The surface this binder covers is a greasy patch with a charged rim. Aromatic and aliphatic side chains from neighbouring strands and a helix form its floor, with acidic residues along one side and basic residues along another. It belongs to a PRELI/MSF1 domain-containing protein, from a family known for moving lipids within mitochondria. The binder is a small three-helix protein. Nothing here was measured in a laboratory: the structures and the binding outcomes are all computed.

Target sequence: MRVPSPIMSAVSELQFPVLLWRKGYSFVASSPLELCTHPRSLVVETQKLAAAGEFTVADSAGRIYKVKEYEQVPPFGGLMRLPHLVLRSVYAAPVLGEVTQPSLAEFINTLSNVLGARFGKSFKKTLLQAQSYGEAMALVAKRESKAG
Starting binder sequence: MRELFREFIRAFSRLSRLAERFIKGTRAGSLSPEEQDRLFRLIERRFAYTYELLEEIQERTEDPAGGIFVRYARRYLFWIMPVVEGLYEARRRR

Predicted structure:
């Protein structure tokens, strides 16, 4: 088996689920494959945004990373095209830069702000009571996955 | 479920075409500010609608193929908005 590149090794060391965001749009990824599967048609624009410092990743250990860039990487799993849509995927991984680990309270506040008005006050109250970084991120991930 | 799946495919296809039109037109400078505003707002509405359909497919699907489809489509659907929004914001600064 091929050993992942240093970039993929770093992504694999994130504690999943993770939250990736830019301004008011966010995505929960439960695995390196979910984080790194990227639409082929959008990857160049994503790379430009990433080079401009537009993306942030938070993991379940409470670490918040600035994304330095996005880099296309060798395949490490199956990709599926949606035949009815001209959709192809590539593997593109965030190159992680500066990391911080805010207090639990600050981390929760960050997650709440990223999620914005999309989530109601009841969910945000529940989030405020999380007792660990992992619990906070698990609540965010569960809320995003309605099928449970 | 077939009707829901077909409706999602149509919605996703339209959203993708609108996004492509916006991206190409913005980079080429061929969209007026008013056209960019209209198209961006339309993309936002179509994204919300398409996302709701995907969530419904997710709630109803119970087989592995449906789950794989939802996972794949969700990732693609997510990436549209940062790209479109980023280009829209850059254009509006001028």
């Amino acid at each position: 088996m091929r050993v992942p590149s240093p970039i993929m090794s770093a992504v694999s060391e994130l504690q999943f689920p993770v939250l990736l965001w830019r301004k008011g749009y966010s995505f929960v990824a439960s695995s390196p494959l979910e984080l790194c599967t990227h639409p082929r048609s959008l990857v160049v624009e994503t790379q430009k945004l990433a080079a401009a410092g537009e993306f942030t990743v938070a993991d379940s250990a409470g670490r918040i990373y600035k994304v330095k860039e996005y880099e296309q990487v060798p395949p490490f799993g199956g990709l599926m095209r949606l035949p009815h849509l001209v959709l192809r995927s590539v593997y593109a991984a965030p190159v992680l830069g500066e990391v911080t680990q805010p207090s639990l309270a600050e981390f929760i506040n960050t997650l709440s702000n990223v999620l914005g008005a999309r989530f109601g006050k009841s969910f945000k109250k529940t989030l405020l009571q999380a007792q660990s970084y992992g619990e906070a991120m698990a609540l965010v991930a569960k809320r995003e996955s309605k099928a449970g | 479920m077939r009707e829901l799946f077909r409706e999602f495919i149509r919605a996703f296809s339209r959203l993708s075409r609108l996004a492509e039109r916006f991206i190409k037109g913005t980079r080429a400078g061929s969209l007026s500010p008013e056209e960019q505003d209209r198209l961006f707002r339309l993309i936002e509405r179509r994204f919300a609608y398409t996302y709701e359909l995907l969530e419904e497919i997710q709630e109803r699907t119970e087989d592995p193929a449906g789950g794989i489809f939802v996972r794949y489509a969700r990732r693609y659907l997510f990436w549209i908005m940062p790209v479109v929004e980023g280009l829209y914001e850059a254009r509006r600064r001028r």

In the starting model, the binder's third helix does most of the work. Its F78 and W79 sit on the greasy floor, F78 against the target's L20, Y25, S26 and F27, and W79 against L20, H38, P39, T46, F55 and Y70. Around them, binder R71 pairs with target E34, while binder E85 and E89 face target R22 and K23. Helices 1 and 2 add smaller contacts, such as binder R27 with target E45 and binder F47 with target Y25.

The first design combines F69W, M81K, L87W and E89R, all on helix 3, and computed binding goes down sharply. In the parent, F69 rests on the target's L82, M81 on Y25, and L87 lightly on E45, while E89 forms salt bridges with R22 and K23. The model settles on no trustworthy pose for the new version, so its contacts can't be read. One likely problem is E89R, which sets a positive charge before two positive target residues. The parent stays as it was.

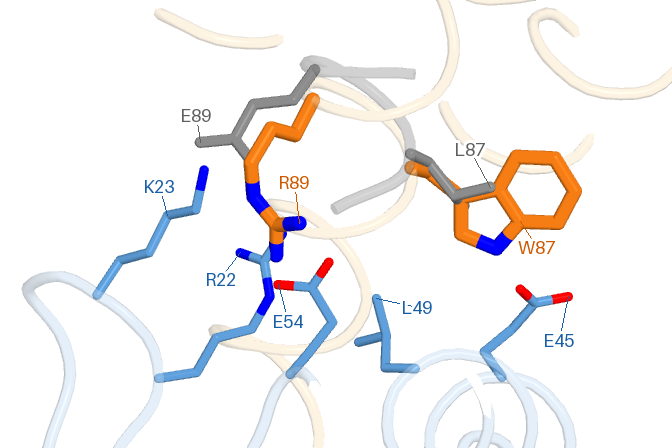
E89R and L87W, laid onto the earlier design's pose, near target residues R22, K23, E45, L49 and E54, with the old side chains gray, the new ones orange and the target's residues blue. Only one of the repeated predictions is pictured each time, with dashes for its possible hydrogen bonds; the text goes by what most predictions agree on, which may be fewer bonds.

Next come Y76H and G86D, and again computed binding goes down by a wide margin. Y76 packs on the target's P39 and L87 and hydrogen-bonds to S41; G86 lies lightly against R22 and L49. No reliable pose emerges to show what replaces these contacts. Histidine is smaller than tyrosine and aspartate brings a new charge, but the old contacts alone don't say which swap does the harm.

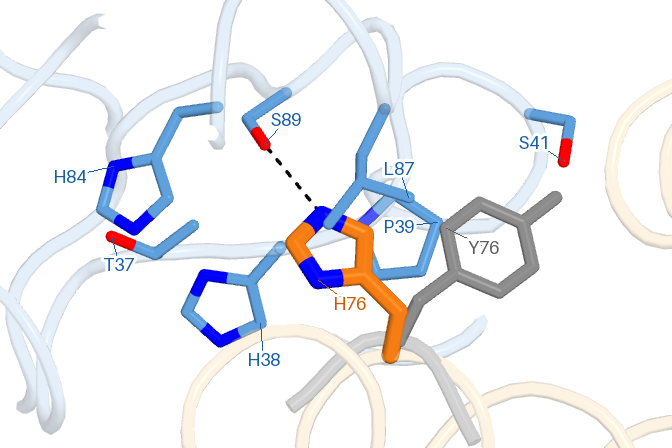
Y76H, with target residues T37, H38, P39, S41, H84, L87 and S89.

Y76H returns in the following design, this time beside R75H, and computed binding goes down, though less drastically. Here the pose is readable. H76 still packs on the target's P39 and L87, with its hydrogen bond now going to S89 instead of S41. H75 keeps F27 and E34 but loses T37. Histidine is shorter than arginine and usually carries less positive charge, which probably makes it a weaker partner for acidic E34. The two swaps are not separated, so the blame can't be assigned.

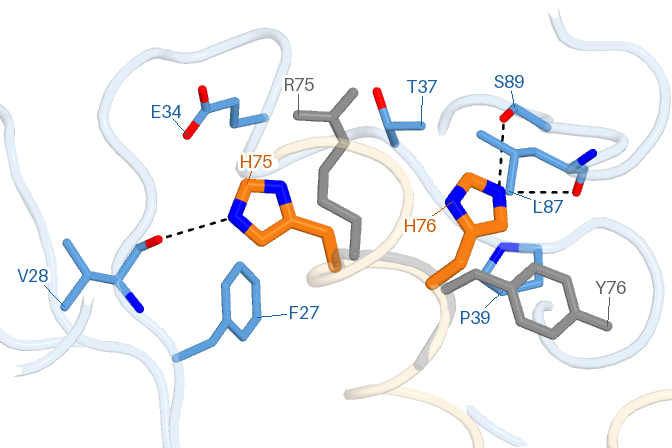
Y76H and R75H, with target residues F27, V28, E34, T37, P39, L87 and S89.

With F69L, M81G and E85I together, computed binding goes down heavily. The parent's F69 packs on the target's L82, M81 covers Y25, and E85 makes a salt bridge with R22. Again the modelled pose is too uncertain to interpret. The swaps trim two greasy side chains and replace a charged one with isoleucine, which cannot pair with R22; that lost charge is a plausible part of the drop.

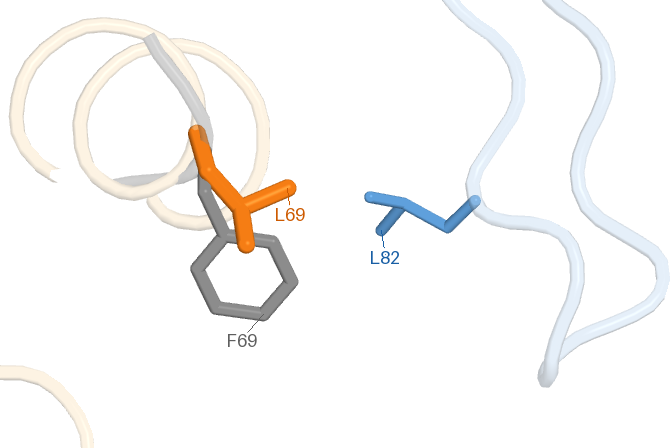
F69L, laid onto the earlier design's pose, with target residue L82.

Another design carries I9F, E55M, Y72L and I80F, and for this set too computed binding goes down a long way. The whole pose shifts. F9 no longer holds the target's H84 and L85, and M55 loses the salt bridge E55 made with K146. Y72 had packed on M80, R81 and L82 and hydrogen-bonded to S89 and the backbone of M80; L72 only grazes L87. F80 does gain packing on L42. Leucine has no polar group to replace tyrosine's hydrogen bonds, which may contribute, but the shift involves all four swaps.

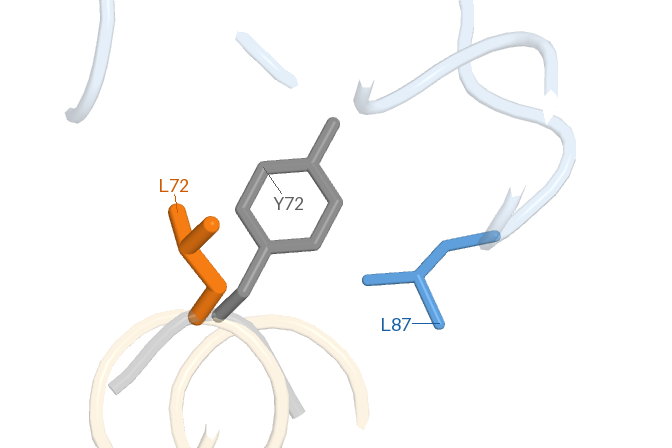
Y72L, with the old binder laid onto the new pose, near target residue L87.

I9L, E59T, Y76L and E89D are tried on the same parent, and computed binding goes down, by a plain rather than a huge amount. L76 packs widely, on the target's T37, H38, P39, L87 and S89, but gives up the hydrogen bond to S41. L9 slips from H84 and L85 to a light touch on V86 and L87, and T59 loses a faint contact with K146. D89 keeps its salt bridge with K23 but not the one with R22, perhaps because aspartate is shorter than glutamate. More packing at position 76 evidently doesn't rescue the set.

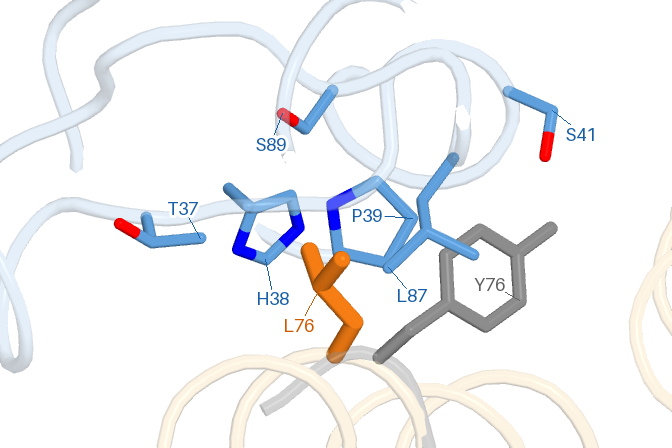
Y76L, with target residues T37, H38, P39, S41, L87 and S89.

F47W, F69A and Y72W come next, and computed binding goes up. W47 stays on the target's Y25, as F47 did. A69 is too small to keep hold of L82. W72 gives up the hydrogen bonds and the packing on M80, R81 and L82, and packs on L87 instead. Nearby, R71 gains a hydrogen bond to S30. Tryptophan's broad greasy surface may suit L87, though the contacts lost are as striking as those gained, and the three swaps can't be told apart. All three are carried into the new parent.

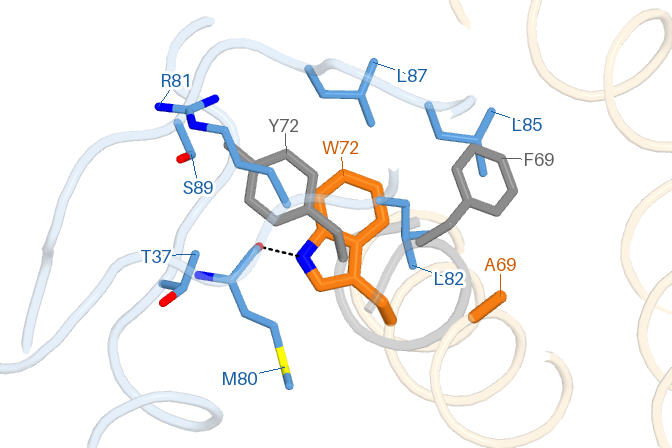
Y72W and F69A, with target residues T37, M80, R81, L82, L85, L87 and S89.

On that parent, A73P, R75Y and F78L are made together, and computed binding goes down severely. A73 has no steady contact with the target, R75 packs on F27 and E34 and hydrogen-bonds to the backbone of E34, and F78 fills the patch at L20, Y25, S26 and F27. The new pose can't be trusted. Proline tends to disrupt a helix, so A73P could do damage without touching the target, but the other two swaps also change real contacts.

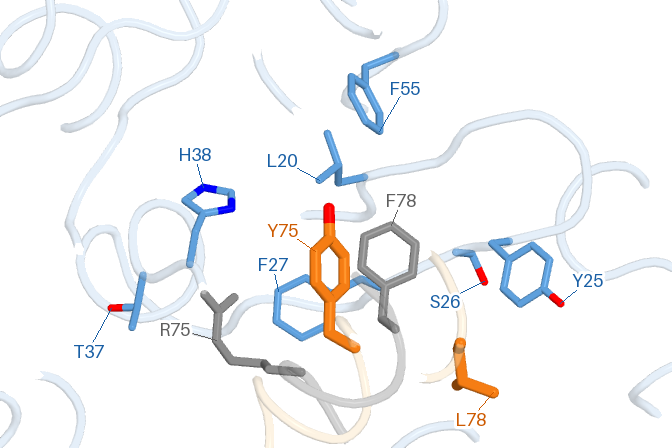
R75Y and F78L, with target residues L20, Y25, S26, F27, T37, H38 and F55.

Y76H appears once more, now with W79Y, and computed binding goes up. H76 keeps its packing on the target's P39, lets go of L87 and gains a hydrogen bond to S89. Y79 still covers L20, H38, P39 and T46 but gives up F27, F55 and Y70, while neighbouring F78 picks up F55. Tyrosine is smaller than tryptophan yet still aromatic, which may let the two neighbours share the patch more comfortably. Both swaps join the parent.

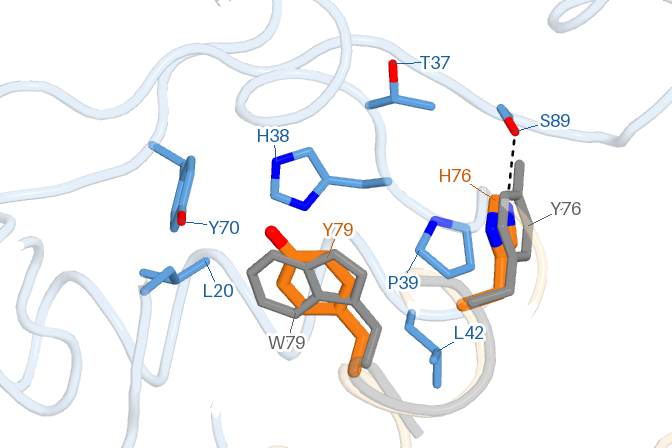
W79Y and Y76H, with target residues L20, T37, H38, P39, L42, Y70 and S89.

I23M, R71K, Y79G and E85W follow, and computed binding goes down dramatically. I23 only lightly meets the target's L42 and E45, but the others matter more in the parent's model: R71 pairs with E34, Y79 covers L20, H38, P39 and T46, and E85 pairs with R22. No dependable pose comes out. Glycine has no side chain to cover that patch, so Y79G is a reasonable suspect, though not an isolated one.

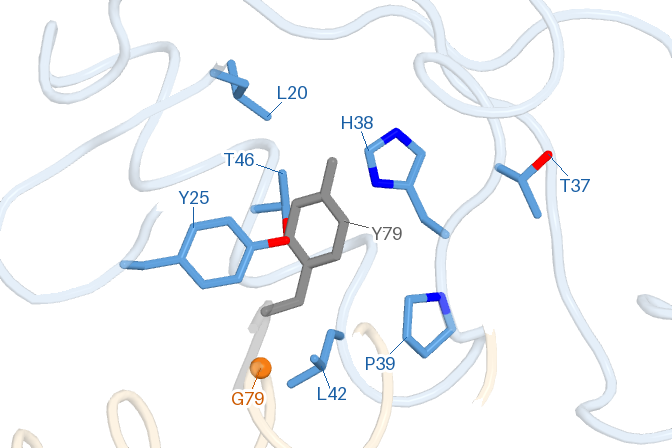
Y79G, with target residues L20, Y25, T37, H38, P39, L42 and T46.

For R71F, H76Y, Y79R and V83I, computed binding goes down just as steeply. This set restores the tyrosine at position 76 while changing three other places: R71, paired with the target's E34; Y79, on L20, H38, P39 and T46; and V83, on L42 and E45. The model is again unsure of the pose. Phenylalanine can't answer the negative charge of E34, which probably hurts, but the remaining swaps cloud the picture.

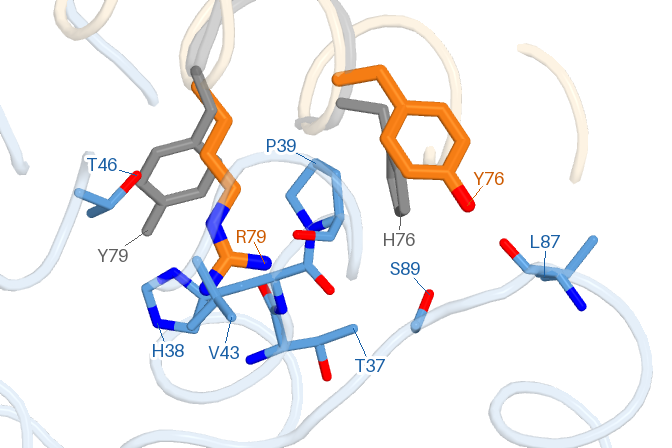
Y79R and H76Y, laid onto the earlier design's pose, with target residues T37, H38, P39, V43, T46, L87 and S89.

I23A, R71K, F78I and E89Y make up another design, and computed binding goes down by a large amount. F78 now packs on the target's L20, Y25, S26, F27 and F55, and E89 holds its salt bridges with R22 and K23. The resulting pose is too doubtful to compare. Isoleucine is greasy but not aromatic, so it may be a poorer match for a patch rich in aromatic rings; E89Y also removes a useful negative charge.

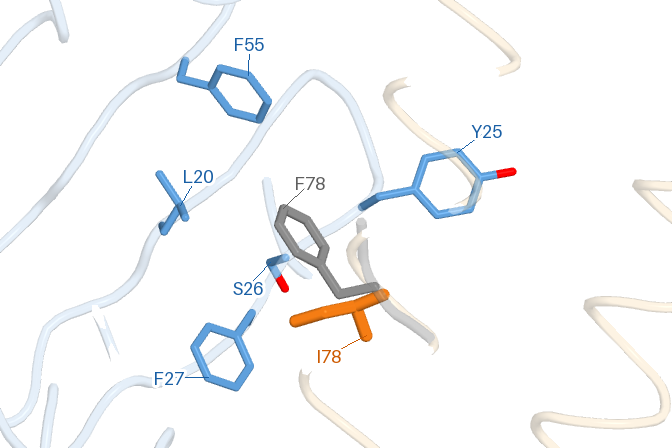
F78I, laid onto the earlier design's pose, with target residues L20, Y25, S26, F27 and F55.

With A65E, I68K, A73G and P82A, computed binding goes up. Positions 65, 68 and 73 have no steady contact with the target before or after. A82 keeps F55 but loses the R22 and Y25 packing of P82. On helix 2, Y51 gains a hydrogen bond to R118, and Q58 now reaches the backbone of R143 rather than that of S145. Alanine suits a helix better than proline, which may help, but the direct contacts don't account for the gain. All four swaps enter the parent.

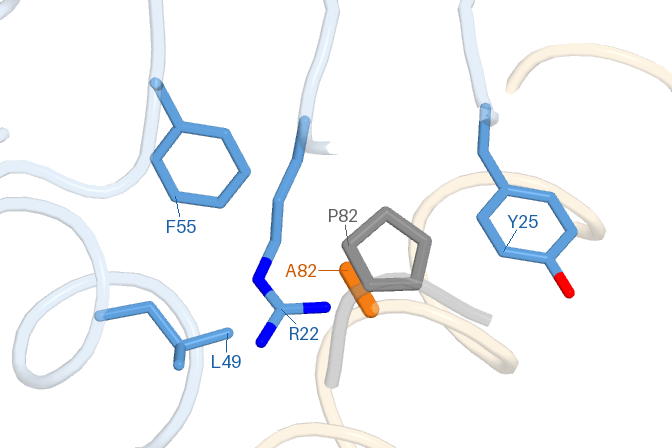
P82A, with target residues R22, Y25, L49 and F55.

Turning to helix 1, R2A and F12Y are paired, and computed binding stays level. A2 touches nothing on the target, like R2 before it. Y12 trades L87 for R88 as the pose shifts. F5 gains L85 and S13 a hydrogen bond to R88, while Y51 loses its packing on R118 and W72 its packing on L87. These gains and losses may roughly cancel. The parent is kept.

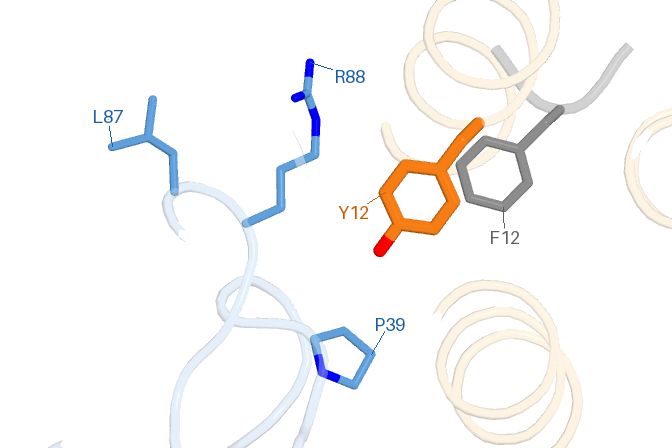
F12Y, with target residues P39, L87 and R88.

Q58A and E89N are then made together, and computed binding is essentially unchanged. Q58 hydrogen-bonds to the backbones of the target's R143 and K146 and packs on E144 and K146; A58 only brushes S145, K146 and A147. N89 loses both salt bridges and lies lightly against K23. Meanwhile E85 gains a salt bridge with K23, which may offset part of the loss. The parent again stays in place.

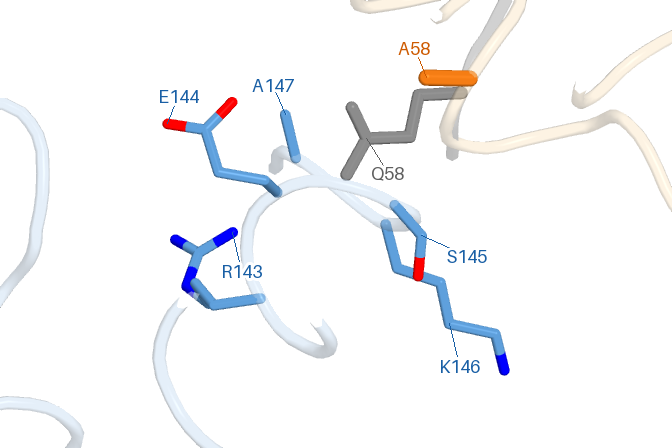
Q58A, with target residues R143, E144, S145, K146 and A147.

The overall best is therefore the design that added A65E, I68K, A73G and P82A to the earlier F47W, F69A, Y72W, Y76H and W79Y. Its computed binding is far better than the starting binder's, with a confidently predicted interface.

Final binder sequence: MRELFREFIRAFSRLSRLAERFIKGTRAGSLSPEEQDRLFRLIERRWAYTYELLEEIQERTEDPEGGKAVRWGRRHLFYIMAVVEGLYEARRRR

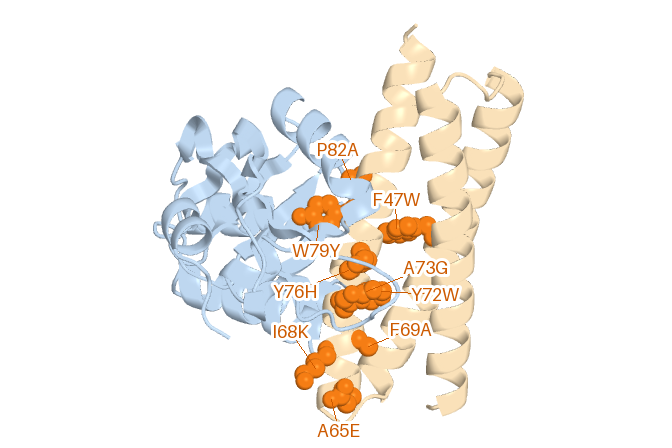
The whole final complex, target pale blue and binder pale orange, with the side chains that differ from the start as orange spheres.

What does this target want? The predictions favor a third helix that lays aromatic side chains on the greasy patch and charged ones on its rim. F78 is the centre, against the target's L20, Y25, F27 and F55; both sets that replaced it with a smaller aliphatic residue fared far worse. Position 79 seems to want an aromatic too: tyrosine came with a gain, glycine and arginine with heavy losses. Position 72 fared better as tryptophan than as leucine, again in mixed company.

On the rim, the predictions favor keeping arginine at 71 and 75 near the target's E34, and glutamate at 85 facing R22. Position 89 is more forgiving: arginine and tyrosine came with large drops, aspartate with a smaller one, and asparagine with no change while E85 reached K23. A positive charge there looks like the one to avoid most.

Position 76 depends on its surroundings, since histidine appeared in both losing and winning sets. M81, on Y25, is best left greasy, and position 69 needs no large side chain. Proline inside helix 3 looks risky. Every design changed several residues at once, so these are leanings to test one swap at a time, not settled rules.